# Mutating a nanobody against a MerR-type helix-turn-helix protein

The target is an HTH merR-type domain-containing protein from the Terrabacteria group: MYIKEVSKLYGVKEETLRYYEKIGMIPPVHRTESGIRDYSKEDLGWVENALCMRRAGMPVSAIAEYVQLTMQGDETLKERLNLLMDQKRNLENERAQLDAMITRISGKIDYFRKKMETRL

The binder is a nanobody with this starting sequence: QVQLQESGGGTVQPGGSLKLSCSAAPERTGFLNYMGWFRQAPGQEREFVAGILLFSGITYYADSVKGRFTISRDNAMNAVYLQMNSVKAEDTAVYYCAARNLFFPGEKEEDFDYWGQGTQVTVSS

Predicted structure:
């Protein structure tokens, strides 16, 4: 499958797909004899994996490190686990900040509601 | 965690058809990217049957089932299906639904993170 079709299939710009390969978010893509990218089923599996990890909020550099560790085999399982645990902690911290902001806004909403009630 | 529930198993005559279903429990299923089917005959290891990428719909098949079985998905229902056509006696097995979240490729049992309890398929005349 050539890059134009892959771009349409995933809704991702061709330049973004080339970038993913360049930085290691996906392994080197299969090429024709003329050097044109010809995505195998395996290559497409790696594209989908990278997109799923991006949607989970993983930074580009963390995905690239995860892919590199995965390519080294089972000896890197602990390192991959630690990388994912760090990302989970980062997301938990971001969630806590959002929760605090929602609480502050909720307090202002309650204040104005109470003020409106007492103006009857 | 993720819970996988198979259904649709039963007895079918050789040359017949059967449709298996697998649904994922609602919690945290958005991180799954690949689901598939394995089967295990008595005294045998689990073997890969078919798999599907949940976003793109790209399918993978073991050579023994190509052209006879079709895997499909319903992302709205968090479900995958295995349409088994032209079944043979060697298709008799317990069929397991399996899923994985972040790693591809893999057709080996150890590469999957979540498993169903299995559903029996028996091909007999």
């Amino acid at each position: 499958m050539y890059i134009k079709e892959v771009s349409k299939l995933y809704g991702v710009k061709e330049e973004t797909l080339r970038y993913y390969e360049k930085i290691g978010m996906i392994p080197p893509v299969h090429r024709t004899e003329s050097g044109i990218r010809d995505y195998s089923k395996e290559d497409l599996g790696w594209v989908e994996n990278a997109l799923c990890m991006r949607r989970a909020g993983m930074p580009v550099s963390a995905i690239a490190e995860y892919v590199q560790l995965t390519m080294q085999g089972d000896e890197t399982l602990k390192e991959r686990l630690n990388l994912l645990m760090d990302q989970k902690r980062n997301l938990e911290n971001e969630r806590a900040q959002l929760d605090a902001m929602i609480t502050r806004i909720s307090g202002k909403i309650d204040y104005f509601r109470k003020k409106m009630e007492t103006r009857l | 965690q993720v819970q996988l529930q198979e259904s649709g198993g039963g007895t079918v005559q050789p040359g017949g058809s059967l449709k298996l279903s697998c649904s994922a429990a609602p919690e945290r299923t958005g991180f799954l990217n690949y689901m598939g089917w394995f089967r295990q005959a008595p005294g045998q290891e689990r073997e890969f049957v078919a798999g599907i990428l949940l976003f793109s719909g790209i399918t993978y098949y073991a050579d023994s089932v190509k052209g006879r079985f079709t895997i499909s998905r319903d992302n709205a229902m968090n479900a995958v299906y295995l349409q088994m056509n032209s079944v043979k006696a060697e298709d008799t097995a317990v069929y397991y639904c399996a899923a994985r979240n972040l790693f591809f490729p893999g057709e080996k049992e150890e590469d999957f993170d979540y498993w169903g309890q299995g559903t029996q398929v028996t091909v007999s005349s």

The site is mostly helical. It includes the target's Leu9 and Tyr10, much of the stretch from Lys41 to Met58, and Tyr66, Thr70 and Leu84. Numbering is sequential along each chain, not an antibody scheme. Every structure here is computed, and every gain, loss or lack of change is an estimate rather than a measurement. Each mutant is compared with the parent sequence, the best design up to that point.

## Asn33Ser, Leu53Phe, Leu102Phe

These mutations fall in CDR1, CDR2 and CDR3, respectively. The starting nanobody has no reliable pose, so the old residues have no assignable contacts.

Predicted binding is stronger, and this mutant becomes the parent sequence. Phe53 lies against the target's Leu44, Gly45 and Glu48, Phe102 rests on its Asn49 and Met53, and Ser33 grazes its Glu48. The rings may cover the helix better than leucines, although no single mutation can be credited.

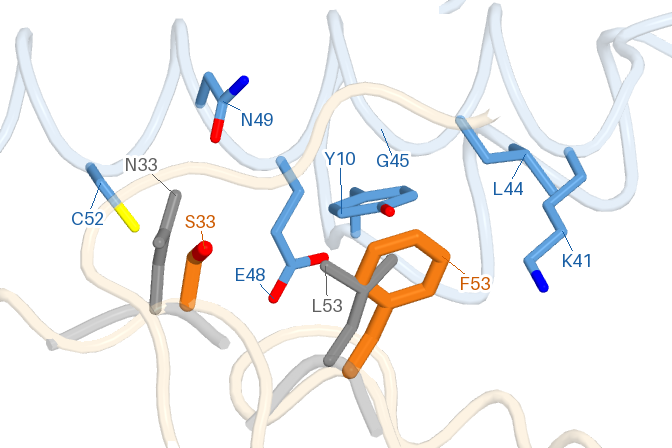
Leu53Phe and Asn33Ser near the target's Leu44, Gly45, Glu48 and Asn49, with old side chains gray, new ones orange and target residues blue. In every panel, a dashed line is a polar contact in that particular model; the text goes by what most predictions agree on, which may be fewer bonds.

## Leu54Tyr, Ser56Gly, Phe102Trp

In CDR2, Leu54's backbone and Ser56's hydroxyl hydrogen-bond to the target's Glu48, and Ser56 also touches its Tyr10. Phe102 covers the target's Asn49 and Met53.

The mutant is expected to be a weaker binder, with no dependable pose. Losing the serine hydroxyl or crowding the interface with larger rings could be responsible.

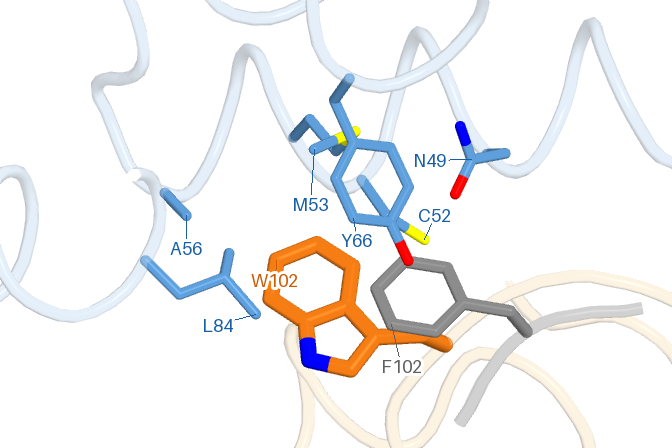
Phe102Trp beside the target's Asn49, Cys52, Met53 and Ala56.

## Ser56Thr, Tyr60Val, Pro105Gly

Ser56 bridges the target's Tyr10 and Glu48, Tyr60 in CDR2 leans on its Lys41, and Pro105 in CDR3 meets its Glu42 and Gly45.

This set is predicted to be very harmful, and the pose becomes uncertain. Threonine adds a branch, valine removes a ring, and glycine may loosen a loop that proline stiffens.

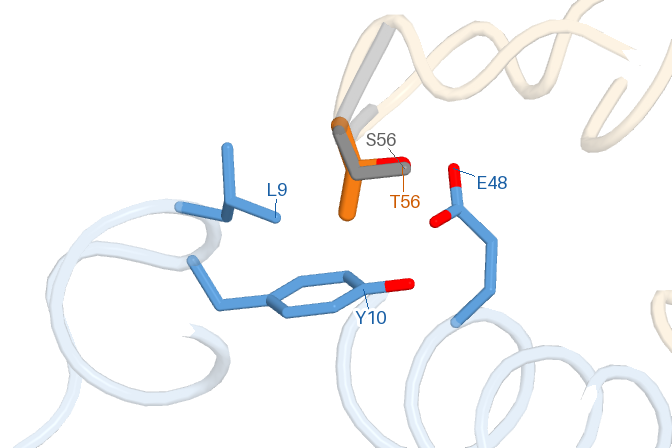
Ser56Thr, overlaid on the parent's pose, near the target's Leu9, Tyr10 and Glu48.

## Ser33Asp, Phe55Val, Phe103Asn

Ser33 skims the target's Glu48. Phe55 in CDR2 sits among the target's Tyr10, Glu48, Leu51 and Arg55, while Phe103 in CDR3 touches its Lys41. Their backbones bond to its Glu48 and Asn49, respectively.

Predicted binding is much weaker, and no clear pose emerges. Aspartate may repel the nearby glutamate, and both other mutations give up nonpolar surface.

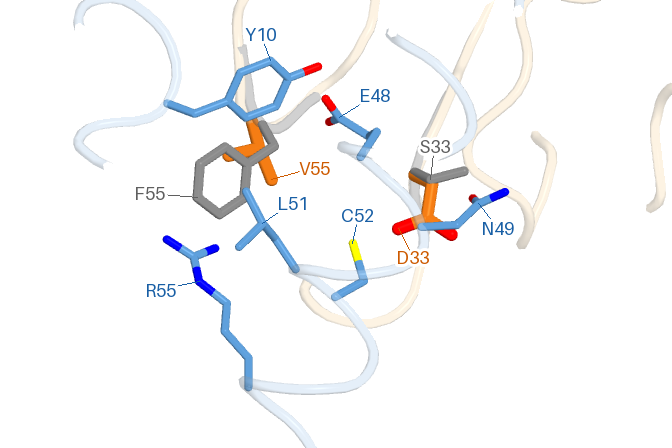
Phe55Val and Ser33Asp, overlaid on the parent's pose, by the target's Tyr10, Glu48, Leu51 and Arg55.

## Phe53Trp, Ser56Ala, Phe102Tyr

Phe53 covers the target's Leu44, Gly45 and Glu48, Ser56 bonds to that glutamate, and Phe102 lies on the target's Asn49 and Met53.

A much weaker binder is expected, one that cannot be placed reliably. Alanine cannot make the serine's hydrogen bond, and both phenylalanine sites may lack room for extra atoms.

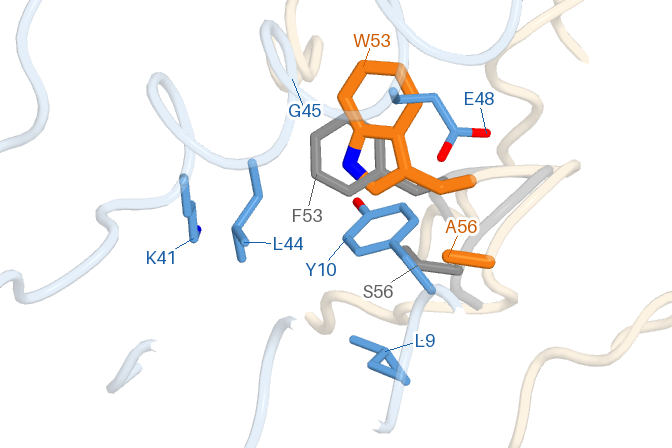
Phe53Trp and Ser56Ala near the target's Tyr10, Leu44, Gly45 and Glu48.

## Phe55Leu, Glu107Phe

Phe55 contacts the target's Tyr10, Glu48, Leu51 and Arg55. Glu107 in CDR3 has no consistent partner.

Predicted binding is much stronger, making this the new parent sequence. Leu55 keeps those contacts and the backbone bond to Glu48, and also reaches the target's Cys52. Phe107 settles on the target's Lys41. Elsewhere, Ser33 and Phe102's backbone gain hydrogen bonds to the target's Asn49, and Ile58 reaches its Met1. Leucine may fit better than a flat ring, and removing Glu107 may ease repulsion from the target's glutamates, but the two effects are not separated.

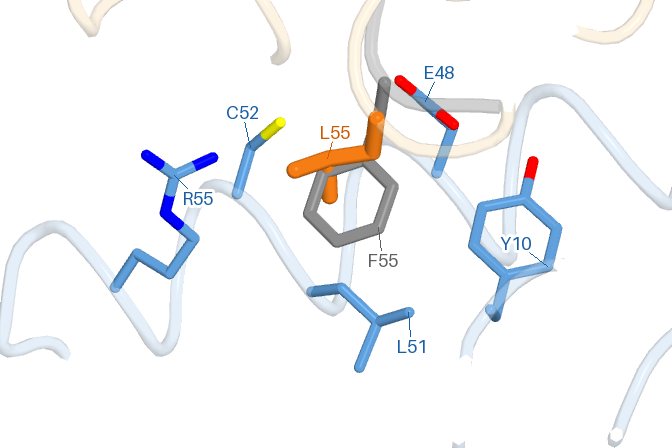
Phe55Leu among the target's Tyr10, Glu48, Leu51, Cys52 and Arg55.

## Phe53Tyr, Leu54Ile

Phe53 rests on the target's Leu44, Gly45 and Glu48, and Leu54 bonds to that glutamate through its backbone.

The pair is predicted to be harmful. Those contacts persist, and Tyr53 even adds hydrogen bonds to the target's backbone at Lys41 and Gly45. However, Phe104 in CDR3 loses its backbone bond to the target's Asn49. The contacts do not clearly explain the result, and new hydrogen bonds evidently need not mean stronger predicted binding.

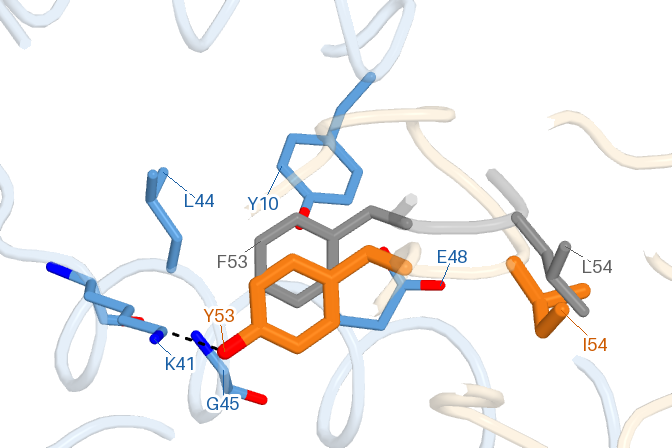
Phe53Tyr and Leu54Ile by the target's Lys41, Leu44, Gly45 and Glu48.

## Leu54Ile, Leu55Gly, Tyr60Thr

The backbones of both leucines bond to the target's Glu48. Leu55 also nestles between the target's Tyr10, Leu51, Cys52 and Arg55, and Tyr60 touches its Lys41.

Predicted binding is far weaker, without a trustworthy pose. Glycine probably leaves the leucine's niche empty, while threonine offers the lysine less surface.

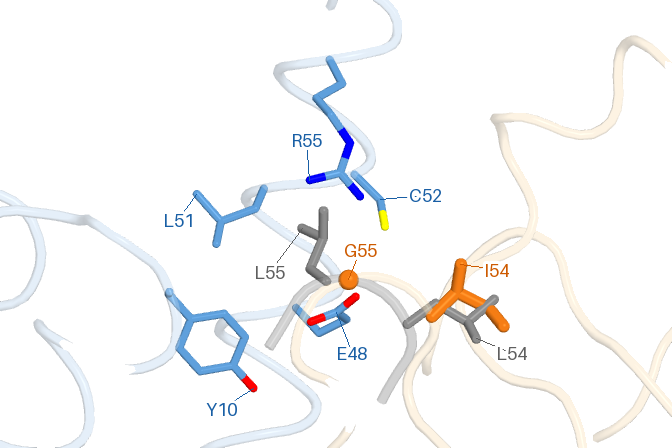
Leu55Gly and Leu54Ile near the target's Tyr10, Glu48, Leu51 and Arg55.

## Leu32Ile, Tyr60Gly, Phe103Gly

Leu32 in CDR1 makes no lasting contact, and Tyr60 lies on the target's Lys41. In the current parent, Phe103 sits against the target's Met53, Tyr66 and Leu84, with a backbone bond to that tyrosine.

This mutant is expected to be a weaker binder. Ile32 stays disengaged, Gly60 only brushes the target's Lys41, and Gly103 bonds through its backbone to the target's Asn49, which Phe102 and Phe104 release. New contacts from Phe31, Thr59 and Phe104 apparently do not compensate for the missing rings.

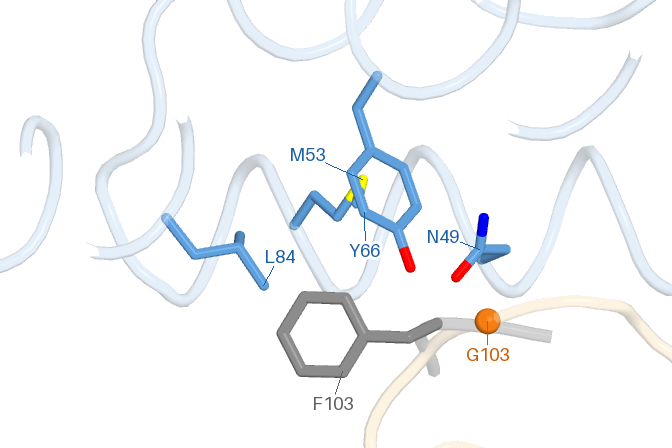
Phe103Gly beside the target's Asn49, Met53, Tyr66 and Leu84.

## Ser33Gly, Phe53Ser, Phe103Ile

Ser33 hydrogen-bonds to the target's Asn49, Phe53 covers the helix around its Gly45, and Phe103 meets its Met53, Tyr66 and Leu84.

These mutations are predicted to be very harmful, leaving the pose unresolved. Removing a bonding hydroxyl and two rings plausibly undermines all three loops at once.

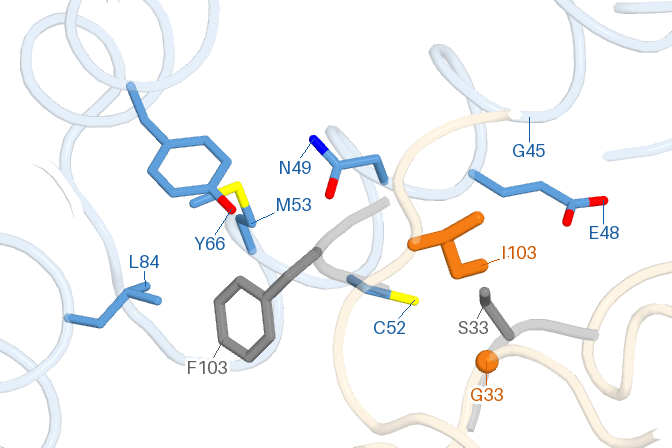
Phe103Ile and Ser33Gly near the target's Asn49, Met53, Tyr66 and Leu84.

## Ser33Lys, Tyr60Gln, Phe104Met

Ser33 and the backbone of Phe104 both bond to the target's Asn49, while Tyr60 leans on its Lys41.

Predicted binding is much weaker, and the model cannot place the nanobody with confidence. Lysine may be too long for the serine's position, and the flexible glutamine and methionine may substitute poorly for rings.

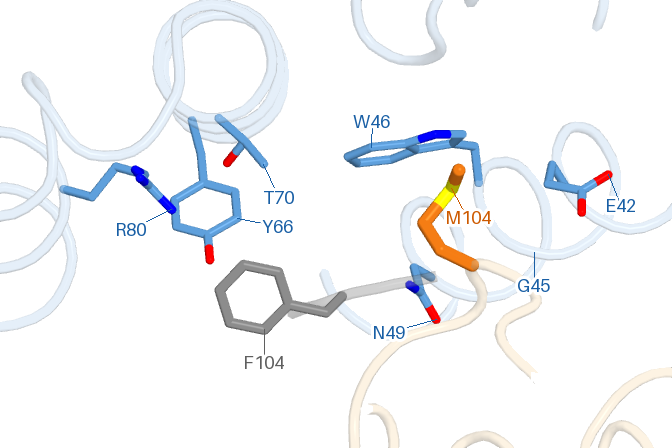
Phe104Met, overlaid on the parent's pose, near the target's Trp46, Asn49, Tyr66 and Thr70.

## Leu32Lys, Phe53Lys, Arg100Tyr

Leu32 has no steady partner, Phe53 lies on the target's Leu44, Gly45 and Glu48, and Arg100 in CDR3 grazes its Gly45 and Asn49.

The mutant is expected to be a far weaker binder and has no settled pose. Despite the nearby glutamate, position 53 probably needs nonpolar surface more than positive charge, though the other mutations may contribute.

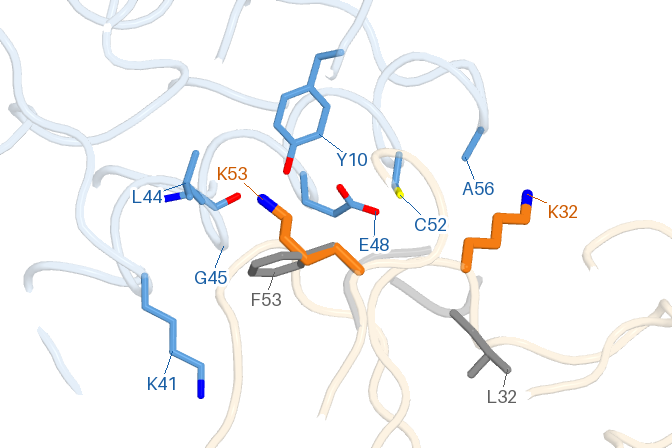
Phe53Lys and Leu32Lys, overlaid on the parent's pose, near the target's Leu44, Gly45 and Glu48.

## Tyr60Phe, Phe107Tyr

Both of the parent's rings rest on the target's Lys41.

The exchange is predicted to be harmless but brings no clear gain, so the parent sequence stays. Phe60 remains on the lysine, Tyr107 contacts the target's Glu42 instead, and Ser56 regains a hydrogen bond to its Glu48. The rings seem to matter more here than their hydroxyls.

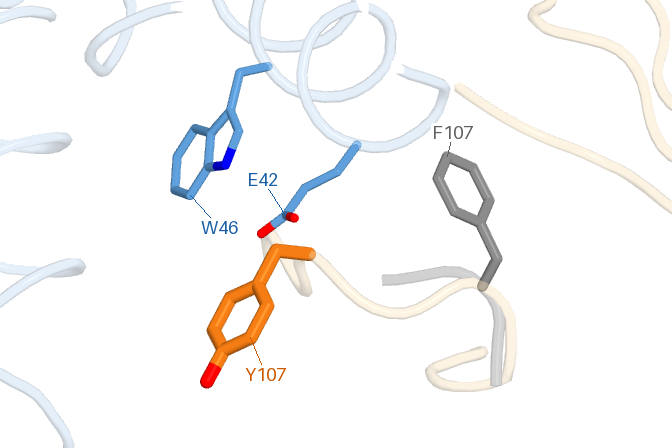
Phe107Tyr near the target's Glu42 and Trp46, with the parent overlaid on the mutant's pose.

## Leu55Val, Phe104His, Phe107Ala

Leu55 touches the target's Tyr10, Glu48, Leu51, Cys52 and Arg55. Phe104's backbone bonds to the target's Asn49, and Phe107 covers its Lys41.

Predicted binding is weaker. Val55 keeps its backbone bond to the target's Glu48 but no longer reaches its Leu51 or Cys52, suggesting that valine is too short. Neither His104 nor Ala107 holds a steady contact.

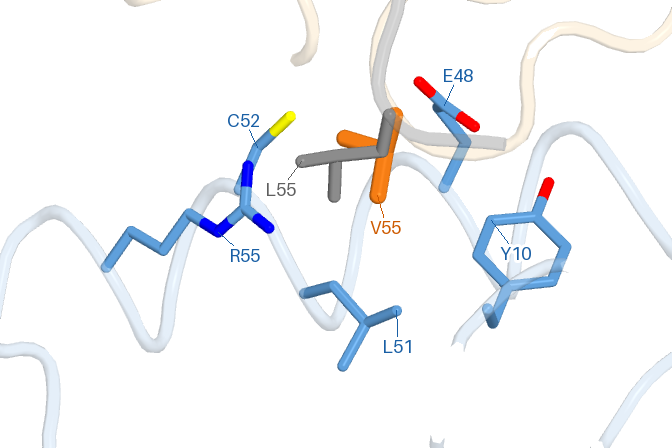
Leu55Val among the target's Tyr10, Glu48, Leu51, Cys52 and Arg55.

## Leu55Ala, Phe103Tyr, Phe107Trp

Leu55 occupies the niche by the target's Leu51 and Cys52, Phe103 meets its Met53, Tyr66 and Leu84, and Phe107 touches its Lys41.

This combination is predicted to be very harmful, and no convincing pose remains. Alanine probably underfills the niche, and a tyrosine hydroxyl may suit the greasy surroundings of position 103 poorly.

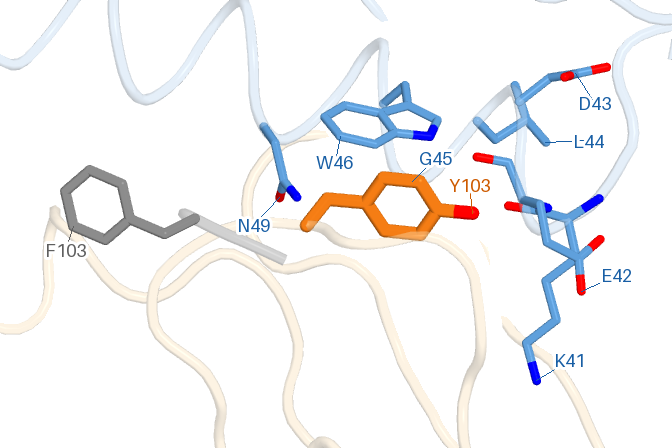
Phe103Tyr, overlaid on the parent's pose, with the target's Lys41, Gly45, Trp46 and Asn49.

## Leu32Asn, Ile58Arg

Leu32 makes no regular contact with the target, whereas Ile58 in CDR2 sits against the target's Met1, Leu9 and Leu44.

A much weaker binder is expected, with an uncertain pose. A charge on this hydrophobic patch is a likely cause, although Leu32 might also support its own loop.

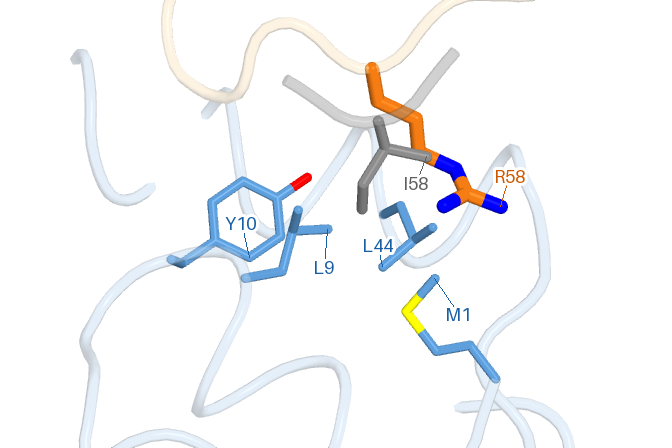
Ile58Arg beside the target's Met1, Leu9, Tyr10 and Leu44.

## Phe53Asp, Ile58Leu, Phe107His

Phe53 covers the target's Leu44, Gly45 and Glu48, Ile58 touches its Met1, Leu9 and Leu44, and Phe107 lies on its Lys41.

Predicted binding is far weaker, and the placement is unreliable. Aspartate replaces a ring with negative charge beside the target's Glu48, which could mask any effect of the milder mutations.

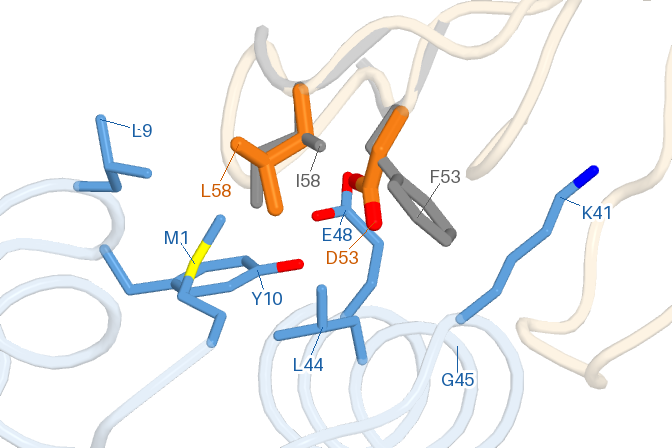
Ile58Leu and Phe53Asp, overlaid on the parent's pose, near the target's Met1, Leu9, Leu44 and Glu48.

## Tyr34Met, Tyr60Phe, Phe103Trp

Tyr34 in CDR1 skims the target's Lys41, and Tyr60 rests on it. Phe103 lies against the target's Met53, Tyr66 and Leu84.

The set is predicted to be helpful and is carried forward. Trp103 keeps those contacts and the backbone bond to Tyr66, and extends to the target's Met58. Phe60 stays on the lysine, while Met34 has no steady partner. Ser56 bonds to the target's Glu48 as Leu55's side chain leaves it, and Phe104 trades its bond to the target's Asn49 for contact with its Trp46. Fuller hydrophobic coverage by tryptophan is a plausible explanation, but that mutation is never tested alone.

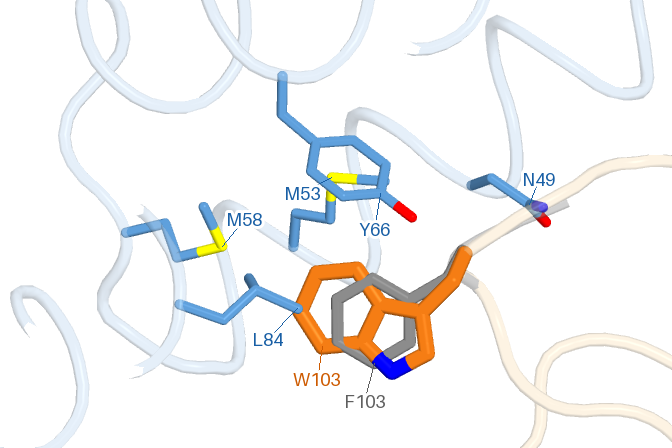
Phe103Trp among the target's Met53, Met58, Tyr66 and Leu84.

## What the target wants from a binder

That last mutant is the best design overall: QVQLQESGGGTVQPGGSLKLSCSAAPERTGFLSMMGWFRQAPGQEREFVAGIFLLSGITFYADSVKGRFTISRDNAMNAVYLQMNSVKAEDTAVYYCAARNFWFPGFKEEDFDYWGQGTQVTVSS

It carries Asn33Ser, Tyr34Met, Leu53Phe, Phe55Leu, Tyr60Phe, Leu102Phe, Phe103Trp and Glu107Phe. Its modelled interface is confident, and its predicted binding is much stronger than that of the starting nanobody.

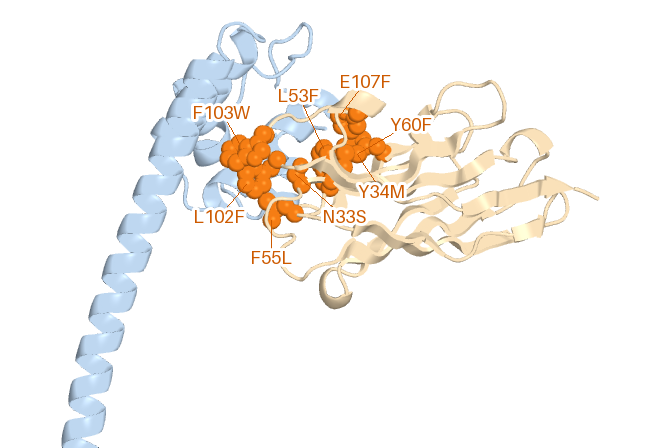
The whole final complex, with the target pale blue, the binder pale orange and side chains that differ from the start as orange spheres.

The predictions favor hydrophobic coverage around two polar anchors, the target's Glu48 and Asn49. The glutamate takes hydrogen bonds from the binder's backbone at 54 to 56 and from Ser56. The asparagine bonds to the binder's Ser33, Arg100 and Phe102 backbone. Small hydroxyl-bearing serines appear to suit positions 33 and 56.

In CDR2, the predictions favor phenylalanine at 53 over the target's Gly45, leucine at 55 reaching its Leu51 and Cys52, and isoleucine at 58 on its Met1, Leu9 and Leu44. In CDR3, they favor phenylalanine at 102 on the target's Met53 and a large hydrophobic ring at 103 by its Tyr66 and Leu84. Phe104 and Pro105 cover the target's Trp46. Phenylalanine or tyrosine appears to suit binder positions 60 and 107, near the target's Lys41.

The predictions disfavor charge at binder positions 33, 53 and 58, side chains smaller than leucine at 55, and loss of the rings at 60 and 103. Extra bulk is not generally favored either, since mutants with tryptophan at 53, 102 or 107 all have weaker predicted binding. Because every mutant combines several mutations, these preferences remain inferences.